User: How does this starting minibinder sit on its target, the C-terminal TonB protein from Bacteroidota?

Starting design: SIEELLAEREKYSKILMDNQNAFSDAKSPEEKLAIAKEIAGNVKVAKSLLAAMRKYLKENGGSGDEFDELRVAAGLLEDFLEEAEKLIAEAQQ

Target: MKKLALVLFVLASTVSFAQEGVSMKRTTTLTISEVPPTWPGCDGSINQKNNCFRQKLANHVVRGFKFPAGHKSGTRVVVDMIINTKGRPEIKGMEGGSKELQAEIKRKIMSMPDVKPGHSGGTPEVRKYKLPFTF

The predicted pose of the binder on its target:
């Protein structure tokens, strides 16, 4: 057991405050049932669940990440993904980085645990994320 | 010591989560700006903690996997800092 494994249990706090993945309309509504995708162990308000989700996803990407040979630090990759109505990720596109780097990012994202899907009015709903990463 | 670095990392992990929740809950532009500034400062401390951990790994035989994890974490903290600074800039327009 490597004693340093706990060193890498690092808060890589989240890639974005952006409202991507949840639509925050300025129009006042009495609809109260917007629930974001919820990572296992996340709890609390809508905001707490959103922030917890982004943190858990970031930490999941960090853990066990393997850079391809010859990788140059500072490479920006933007990932377009969704959480589908079954609580699984689907990558809709990636911009930036090598094919090998993108494959490793995909490997990490696609290995995330099932999450509770987002809901609107009690109906499961697809939620979109645009995630900028710097590797 | 490494125990102190790990404790500080855990501390800042909680601080940054609390900052993000407070930012999301804030009602006024002034409050949001103040919290975004706190986030930017705290992210800079977190980045220095990662640099100290990198030094520890160099001095204590860290593995390539451990260095890769620190590199990813550092990049993600830079992304977080960039977003916080963008929010600060937008609030001042």
């Amino acid at each position: 057991m490597k004693k340093l494994a706990l060193v890498l249990f690092v808060l890589a706090s989240t890639v974005s405050f952006a409202q991507e993945g949840v639509s925050m309309k300025r129009t006042t509504t009495l609809t109260i049932s917007e629930v974001p995708p919820t990572w296992p162990g996340c709890d609390g308000s809508i905001n707490q669940k959103n922030n917890c989700f982004r943190q858990k996803l970031a930490n999941h990407v960090v853990r066990g990440f393997k850079f391809p040979a010859g990788h140059k630090s500072g490479t920006r990759v933007v990932v377009d993904m969704i959480i589908n109505t079954k609580g699984r990720p689907e990558i809709k596109g990636m911009e930036g980085g090598s094919k090998e780097l993108q494959a490793e990012i995909k490997r990490k994202i696609m290995s995330m645990p099932d999450v509770k899907p987002g809901h609107s009015g009690g109906t499961p709903e697809v939620r979109k994320y645009k995630l900028p990463f710097t590797f | 010591s490494i125990e102190e670095l790990l404790a500080e990392r855990e501390k800042y992990s909680k601080i940054l989560m609390d900052n993000q929740n407070a930012f999301s809950d804030a009602k006024s532009p002034e409050e949001k700006l103040a919290i975004a500034k706190e986030i930017a400062g705290n992210v800079k401390v977190a980045k220095s903690l990662l640099a100290a951990m990198r030094k520890y790994l160099k001095e204590n035989g860290g593995s390539g996997d451990e260095f890769d994890e620190l590199r990813v974490a550092a990049g993600l903290l830079e992304d977080f800092l960039e977003e916080a600074e963008k929010l600060i800039a937008e609030a001042q327009q």

Expert: Binder helix 3 lies across target V62, F65, F67, F133 and F135, while helix 1 hydrogen-bonds to target N47 and N51. Several binder residues also gather around target F17. All structures and binding outcomes here are computational, predicted from modelled interfaces rather than measured. The starting design is our first reference.

User: What is the expected affinity change for G75H/L76Y?

Expert: A large decrease. Binder G75 grazes target T134, and L76 rests against target A12, A58 and F133. Larger side chains may crowd this surface, but the mutant has no reliable placement to show it.

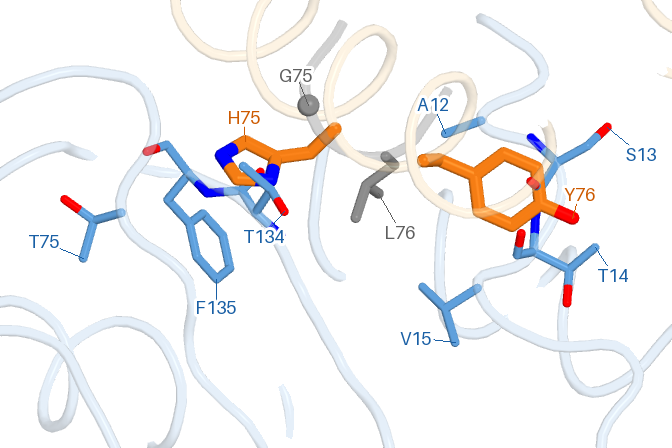
G75H/L76Y overlaid on the reference near target A12, T134 and F135, with old side chains gray, new ones orange and target residues blue. Throughout, dashed lines are the polar contacts of just the one model drawn; only those that persist from model to model count as bonds in the text.

User: Would ordering L6Q/L76F/A89E give me a better binder?

Expert: No, a much worse one is predicted. Of the three, only binder L76 has substantial contacts beforehand, but with the mutant's position uncertain, no single substitution can be blamed.

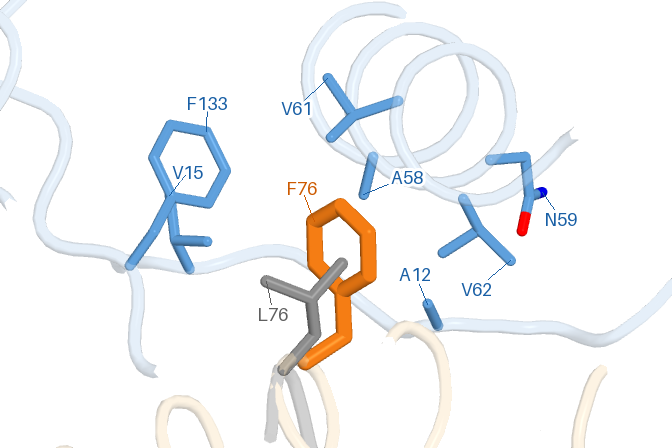
L76F overlaid on the reference near target A58, V62 and F133.

User: Any binding benefit from R9I/D68W/F80L?

Expert: None, it's a major predicted liability. Binder R9 hydrogen-bonds to the target V7 backbone, while D68 and F80 touch target F67 and F17 respectively. Isoleucine's side chain cannot hydrogen-bond, though the new contacts are unresolved.

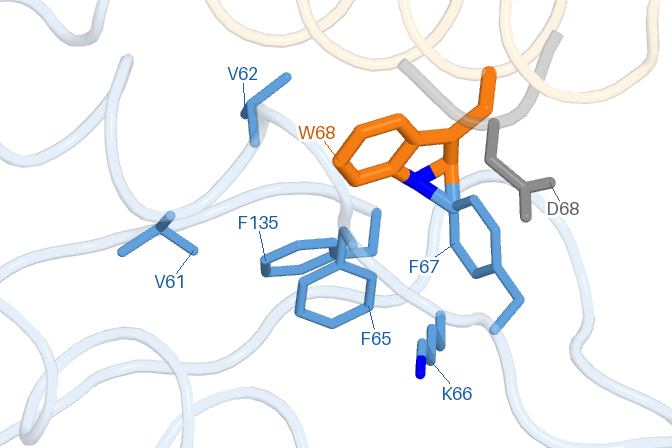
D68W beside target K66 and F67.

User: How should V72Y change affinity?

Expert: A steep drop is expected. Binder V72 nestles among target V62, F65, F67 and F135. The mutant finds no convincing fit, suggesting tyrosine is too bulky for this hydrophobic patch.

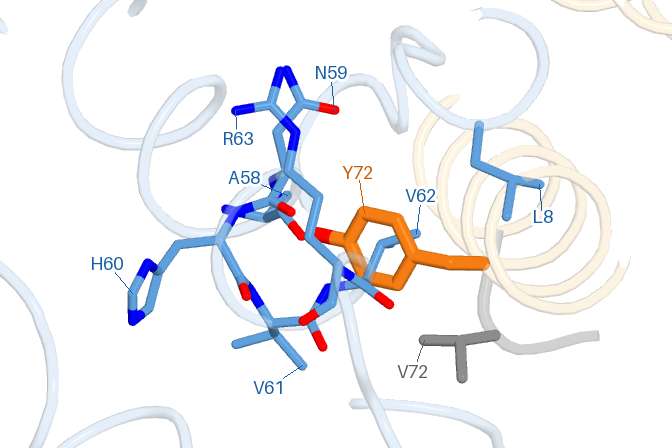
V72Y overlaid on the reference near target V61 and V62.

User: Would D79E be a better binder to order?

Expert: No, it is modelled as far worse, with no settled pose. Binder D79 hydrogen-bonds to the backbone and side chain of target T134. Glutamate keeps the charge, so its extra length may spoil that geometry.

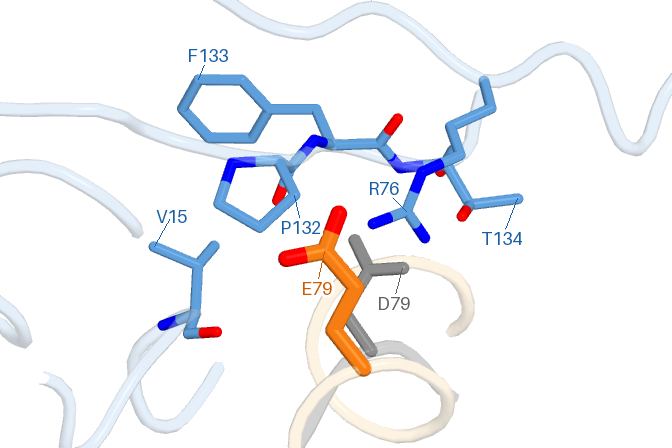
D79E overlaid on the reference near target R76 and T134.

User: Does Q20L/F80I benefit binding?

Expert: No, the predicted harm is large. Binder Q20 meets target N51, and F80 meets target F17. Putting leucine beside a polar residue or losing the aromatic ring could hurt, but the new arrangement is unclear.

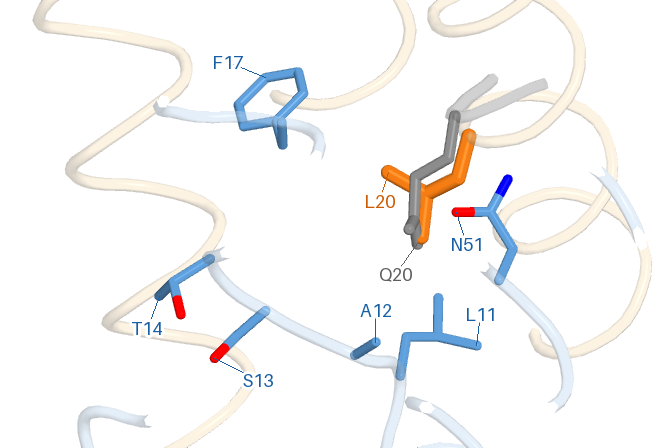
Q20L near target F17 and N51.

User: What affinity change is expected for D68N/L76M/D79M?

Expert: A large decrease, without a dependable pose. The original residues contact the target around F67, F133 and T134. Methionine cannot reproduce binder D79's hydrogen bonds, which is one possible cause.

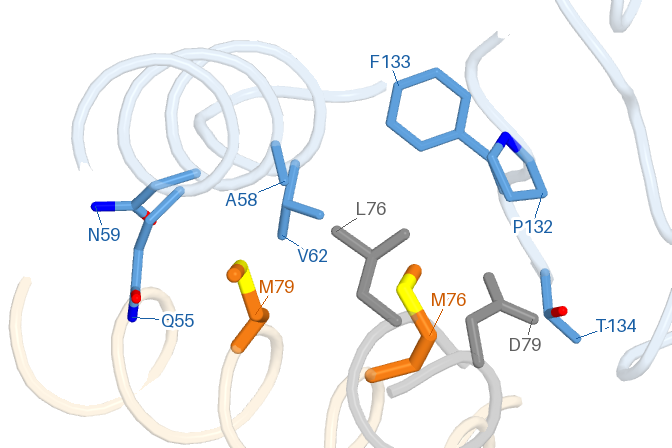
L76M/D79M near target A58, F133 and T134.

User: Would ordering D68M/L76F improve on the reference?

Expert: No, it is predicted to bind far worse. Binder D68 leans on target F67, and L76 on target A12, A58 and F133. The mutant cannot be placed reliably, so contacts don't explain the loss.

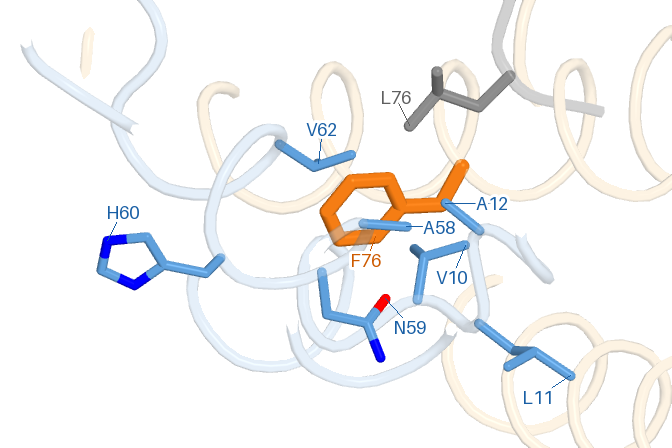
L76F overlaid on the reference near target A12, A58 and V62.

User: Any benefit from E69D/D79L/E82R?

Expert: None, it's a predicted liability, and its pose is uncertain. Binder E69 hydrogen-bonds to the target G64 backbone and D79 to target T134, while E82 has no consistent partner. Shortening the first or making the second nonpolar may break those bonds.

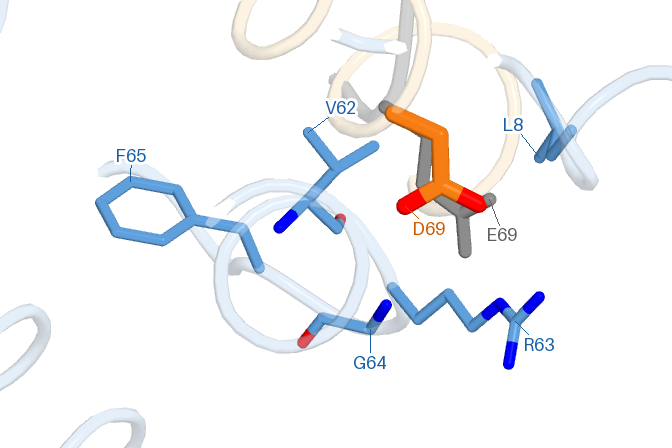
E69D overlaid on the reference near target R63 and G64.

User: What happens to expected affinity with R71E?

Expert: It falls sharply. Binder R71 lies against target F67. An aromatic face generally suits arginine better than glutamate, though no trustworthy mutant pose supports that explanation.

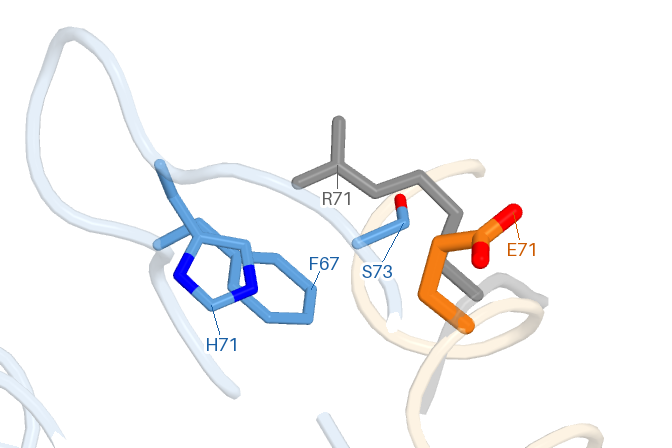
R71E overlaid on the reference near target F67 and H71.

User: Would Q20G/E69Y/A84P give me a better binder?

Expert: No, a far worse one by prediction, with no clear docking position. Binder Q20 and E69 hydrogen-bond to target N51 and G64 respectively, and A84 skims target F17. Tyrosine may disrupt the G64 bond, and glycine and proline may destabilize their helices.

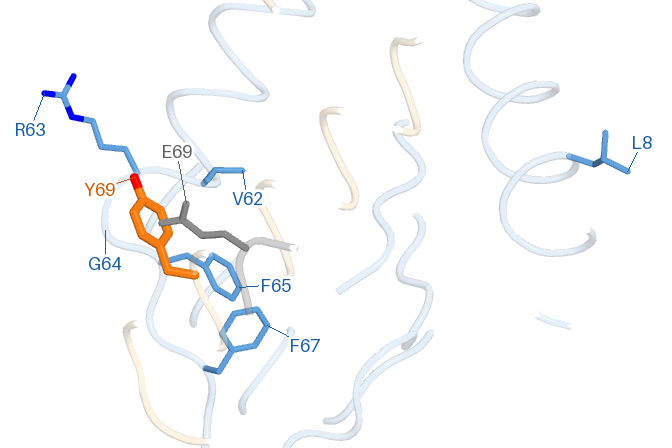
E69Y beside target V62, R63 and G64.

User: Any binding benefit from M17T/V72A/L76F?

Expert: Yes, a predicted benefit, making this the reference. Binder T17 keeps target N51 but releases C52 and Q55. Binder A72 gives up target F135, which binder F76 now reaches, along with target A58, V61, V62 and F133. The binder shifts, gaining a hydrogen bond from R9 to target N59, while its S24–N51 and D25–N47 hydrogen bonds and D65–K66 salt bridge to the target disappear.

The earlier L76F mutants retain V72, so alanine may make room for the ring, although no mutant isolates that pairing.

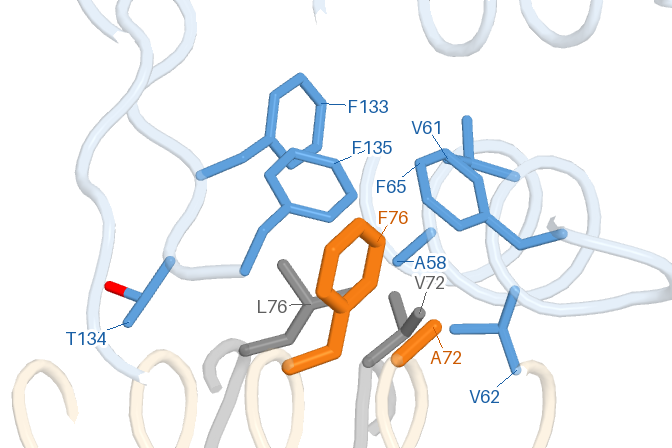
V72A/L76F against target V62, F65, F133 and F135.

User: What is the expected affinity change for E82Q?

Expert: A large decrease. In the new reference, binder E82 forms a salt bridge with target R76. Glutamine is similar in size but neutral, so the charge probably matters, though the mutant's contacts are unresolved.

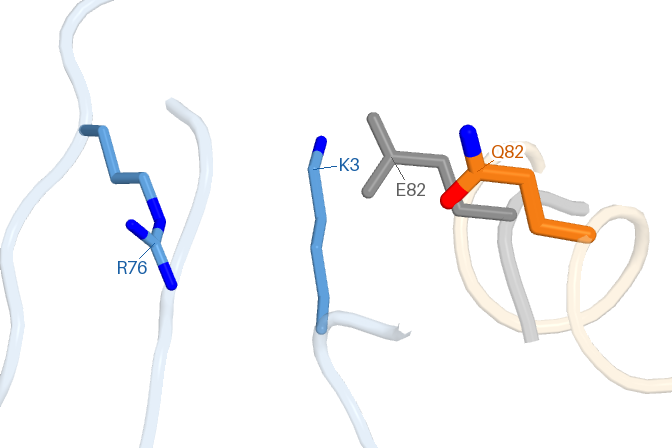
E82Q near target K3 and R76.

User: Would ordering S13E/E69S/G75V get me a better binder?

Expert: No, it computes as much worse, with no secure placement. Binder S13 and G75 brush target Q55 and T134 respectively, and E69 rests on target V62 and R63. Crowding at the small positions or lost packing at 69 could be responsible.

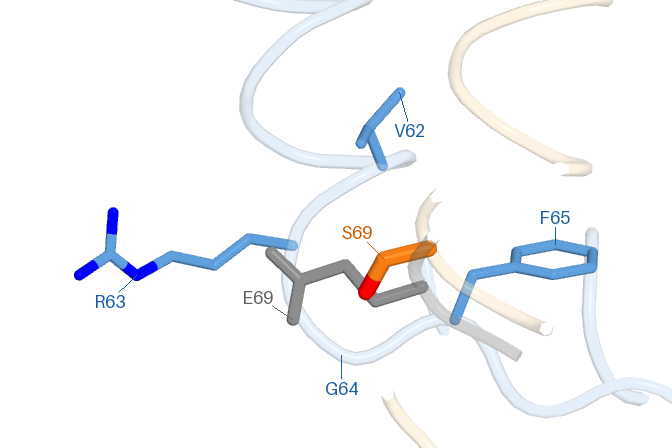
E69S beside target V62, R63 and G64.

User: Does binding gain anything from F76W?

Expert: No, it's a severe predicted liability. Binder F76 fills the hydrophobic site between target V62 and F133. Tryptophan yields no convincing pose and may be too large.

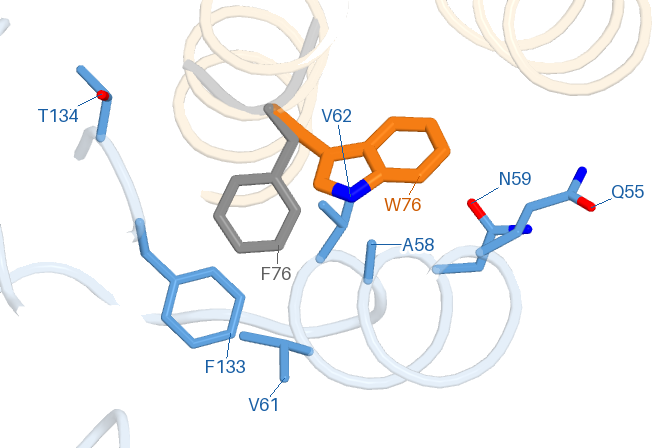
F76W overlaid on the reference near target A58, V62 and F133.

User: How is affinity expected to change with Q20N/S24G?

Expert: It increases, and this mutant becomes the reference. Binder Q20 only grazes target N51, whereas N20 hydrogen-bonds to it, and G24 loses most of serine's contact with target N47. Binder E10 and F80 also gain contacts with target N59 and A58 respectively. Smaller side chains may seat the helix better, but neither is tested alone.

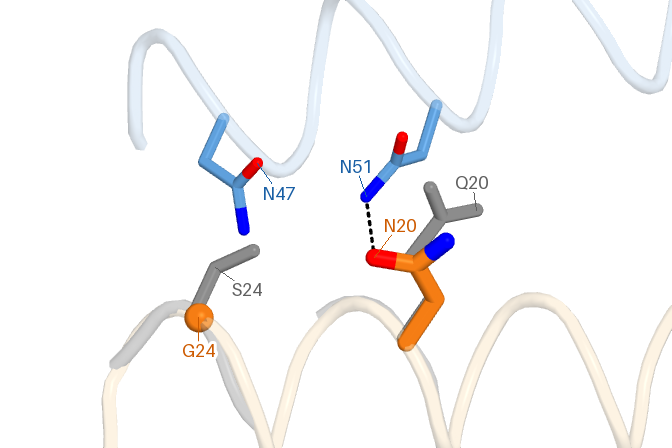
Q20N/S24G near target N47 and N51, with the old binder overlaid on the new pose.

User: Would N21S be a better binder than I have now?

Expert: Yes, it is predicted to be far better and becomes the reference. Like asparagine, binder S21 touches target Q48 and hydrogen-bonds to target N51. The gains are nearby: the binder G24 backbone bonds to target N47, and binder D25 to target S45 and N47. Serine plausibly lets these neighbors approach more closely.

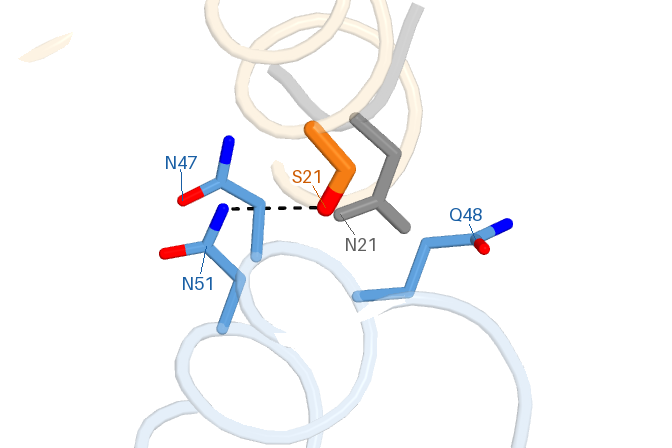
N21S beside target N47, Q48 and N51.

User: Any binding benefit from S13T/D68N?

Expert: None, it's a predicted liability. Binder position 13 skims target Q55 either way. Binder N68 still touches target F67 but loses aspartate's bond to that backbone and its contact with target K66, perhaps because the lysine favors a negative neighbor.

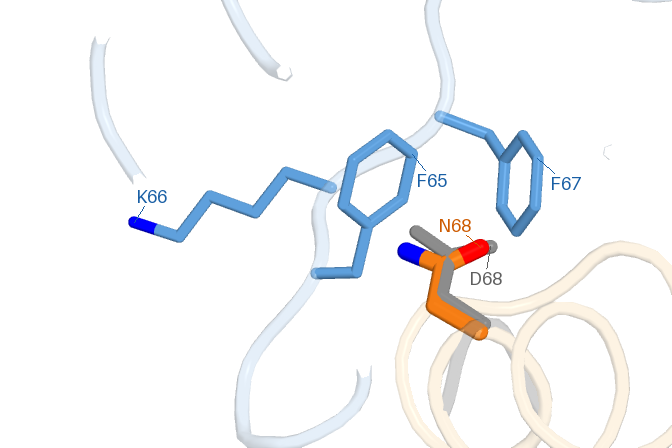
D68N beside target F65, K66 and F67.

User: Which design is best overall, and what does this target want?

Expert: The best carries M17T/Q20N/N21S/S24G/V72A/L76F and is predicted to bind far better than the start, with a confidently modelled interface.

Final design: SIEELLAEREKYSKILTDNNSAFGDAKSPEEKLAIAKEIAGNVKVAKSLLAAMRKYLKENGGSGDEFDELRAAAGFLEDFLEEAEKLIAEAQQ

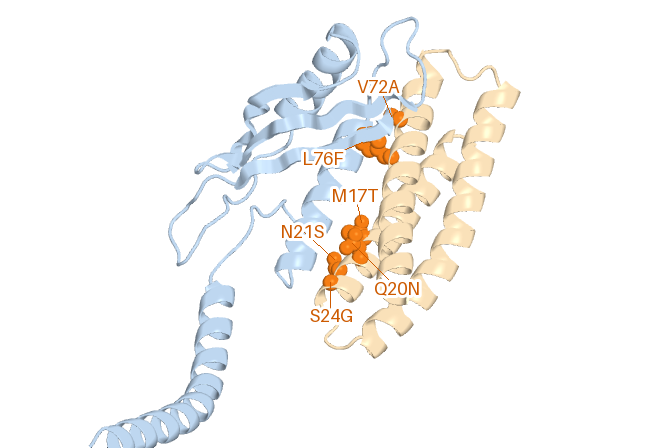
The final complex, with the target pale blue, the binder pale orange and substituted side chains as orange spheres.

On binder helix 3, the predictions favor small A72 together with aromatic F76 against the target's hydrophobic patch. Charged binder residues surround them: D68 and R71 at target F67, E69 at the target G64 backbone, D79 at target T134 and R76, and E82 at target R76. On helix 1, they favor compact N20, S21 and G24, with D25, for hydrogen bonds to target S45, N47 and N51.

The single substitutions argue against tyrosine at binder position 72, tryptophan at 76, a longer acid at 79, charge reversal at 71 and charge loss at 82. F76 is favored only alongside T17 and A72 here, so those are best kept together.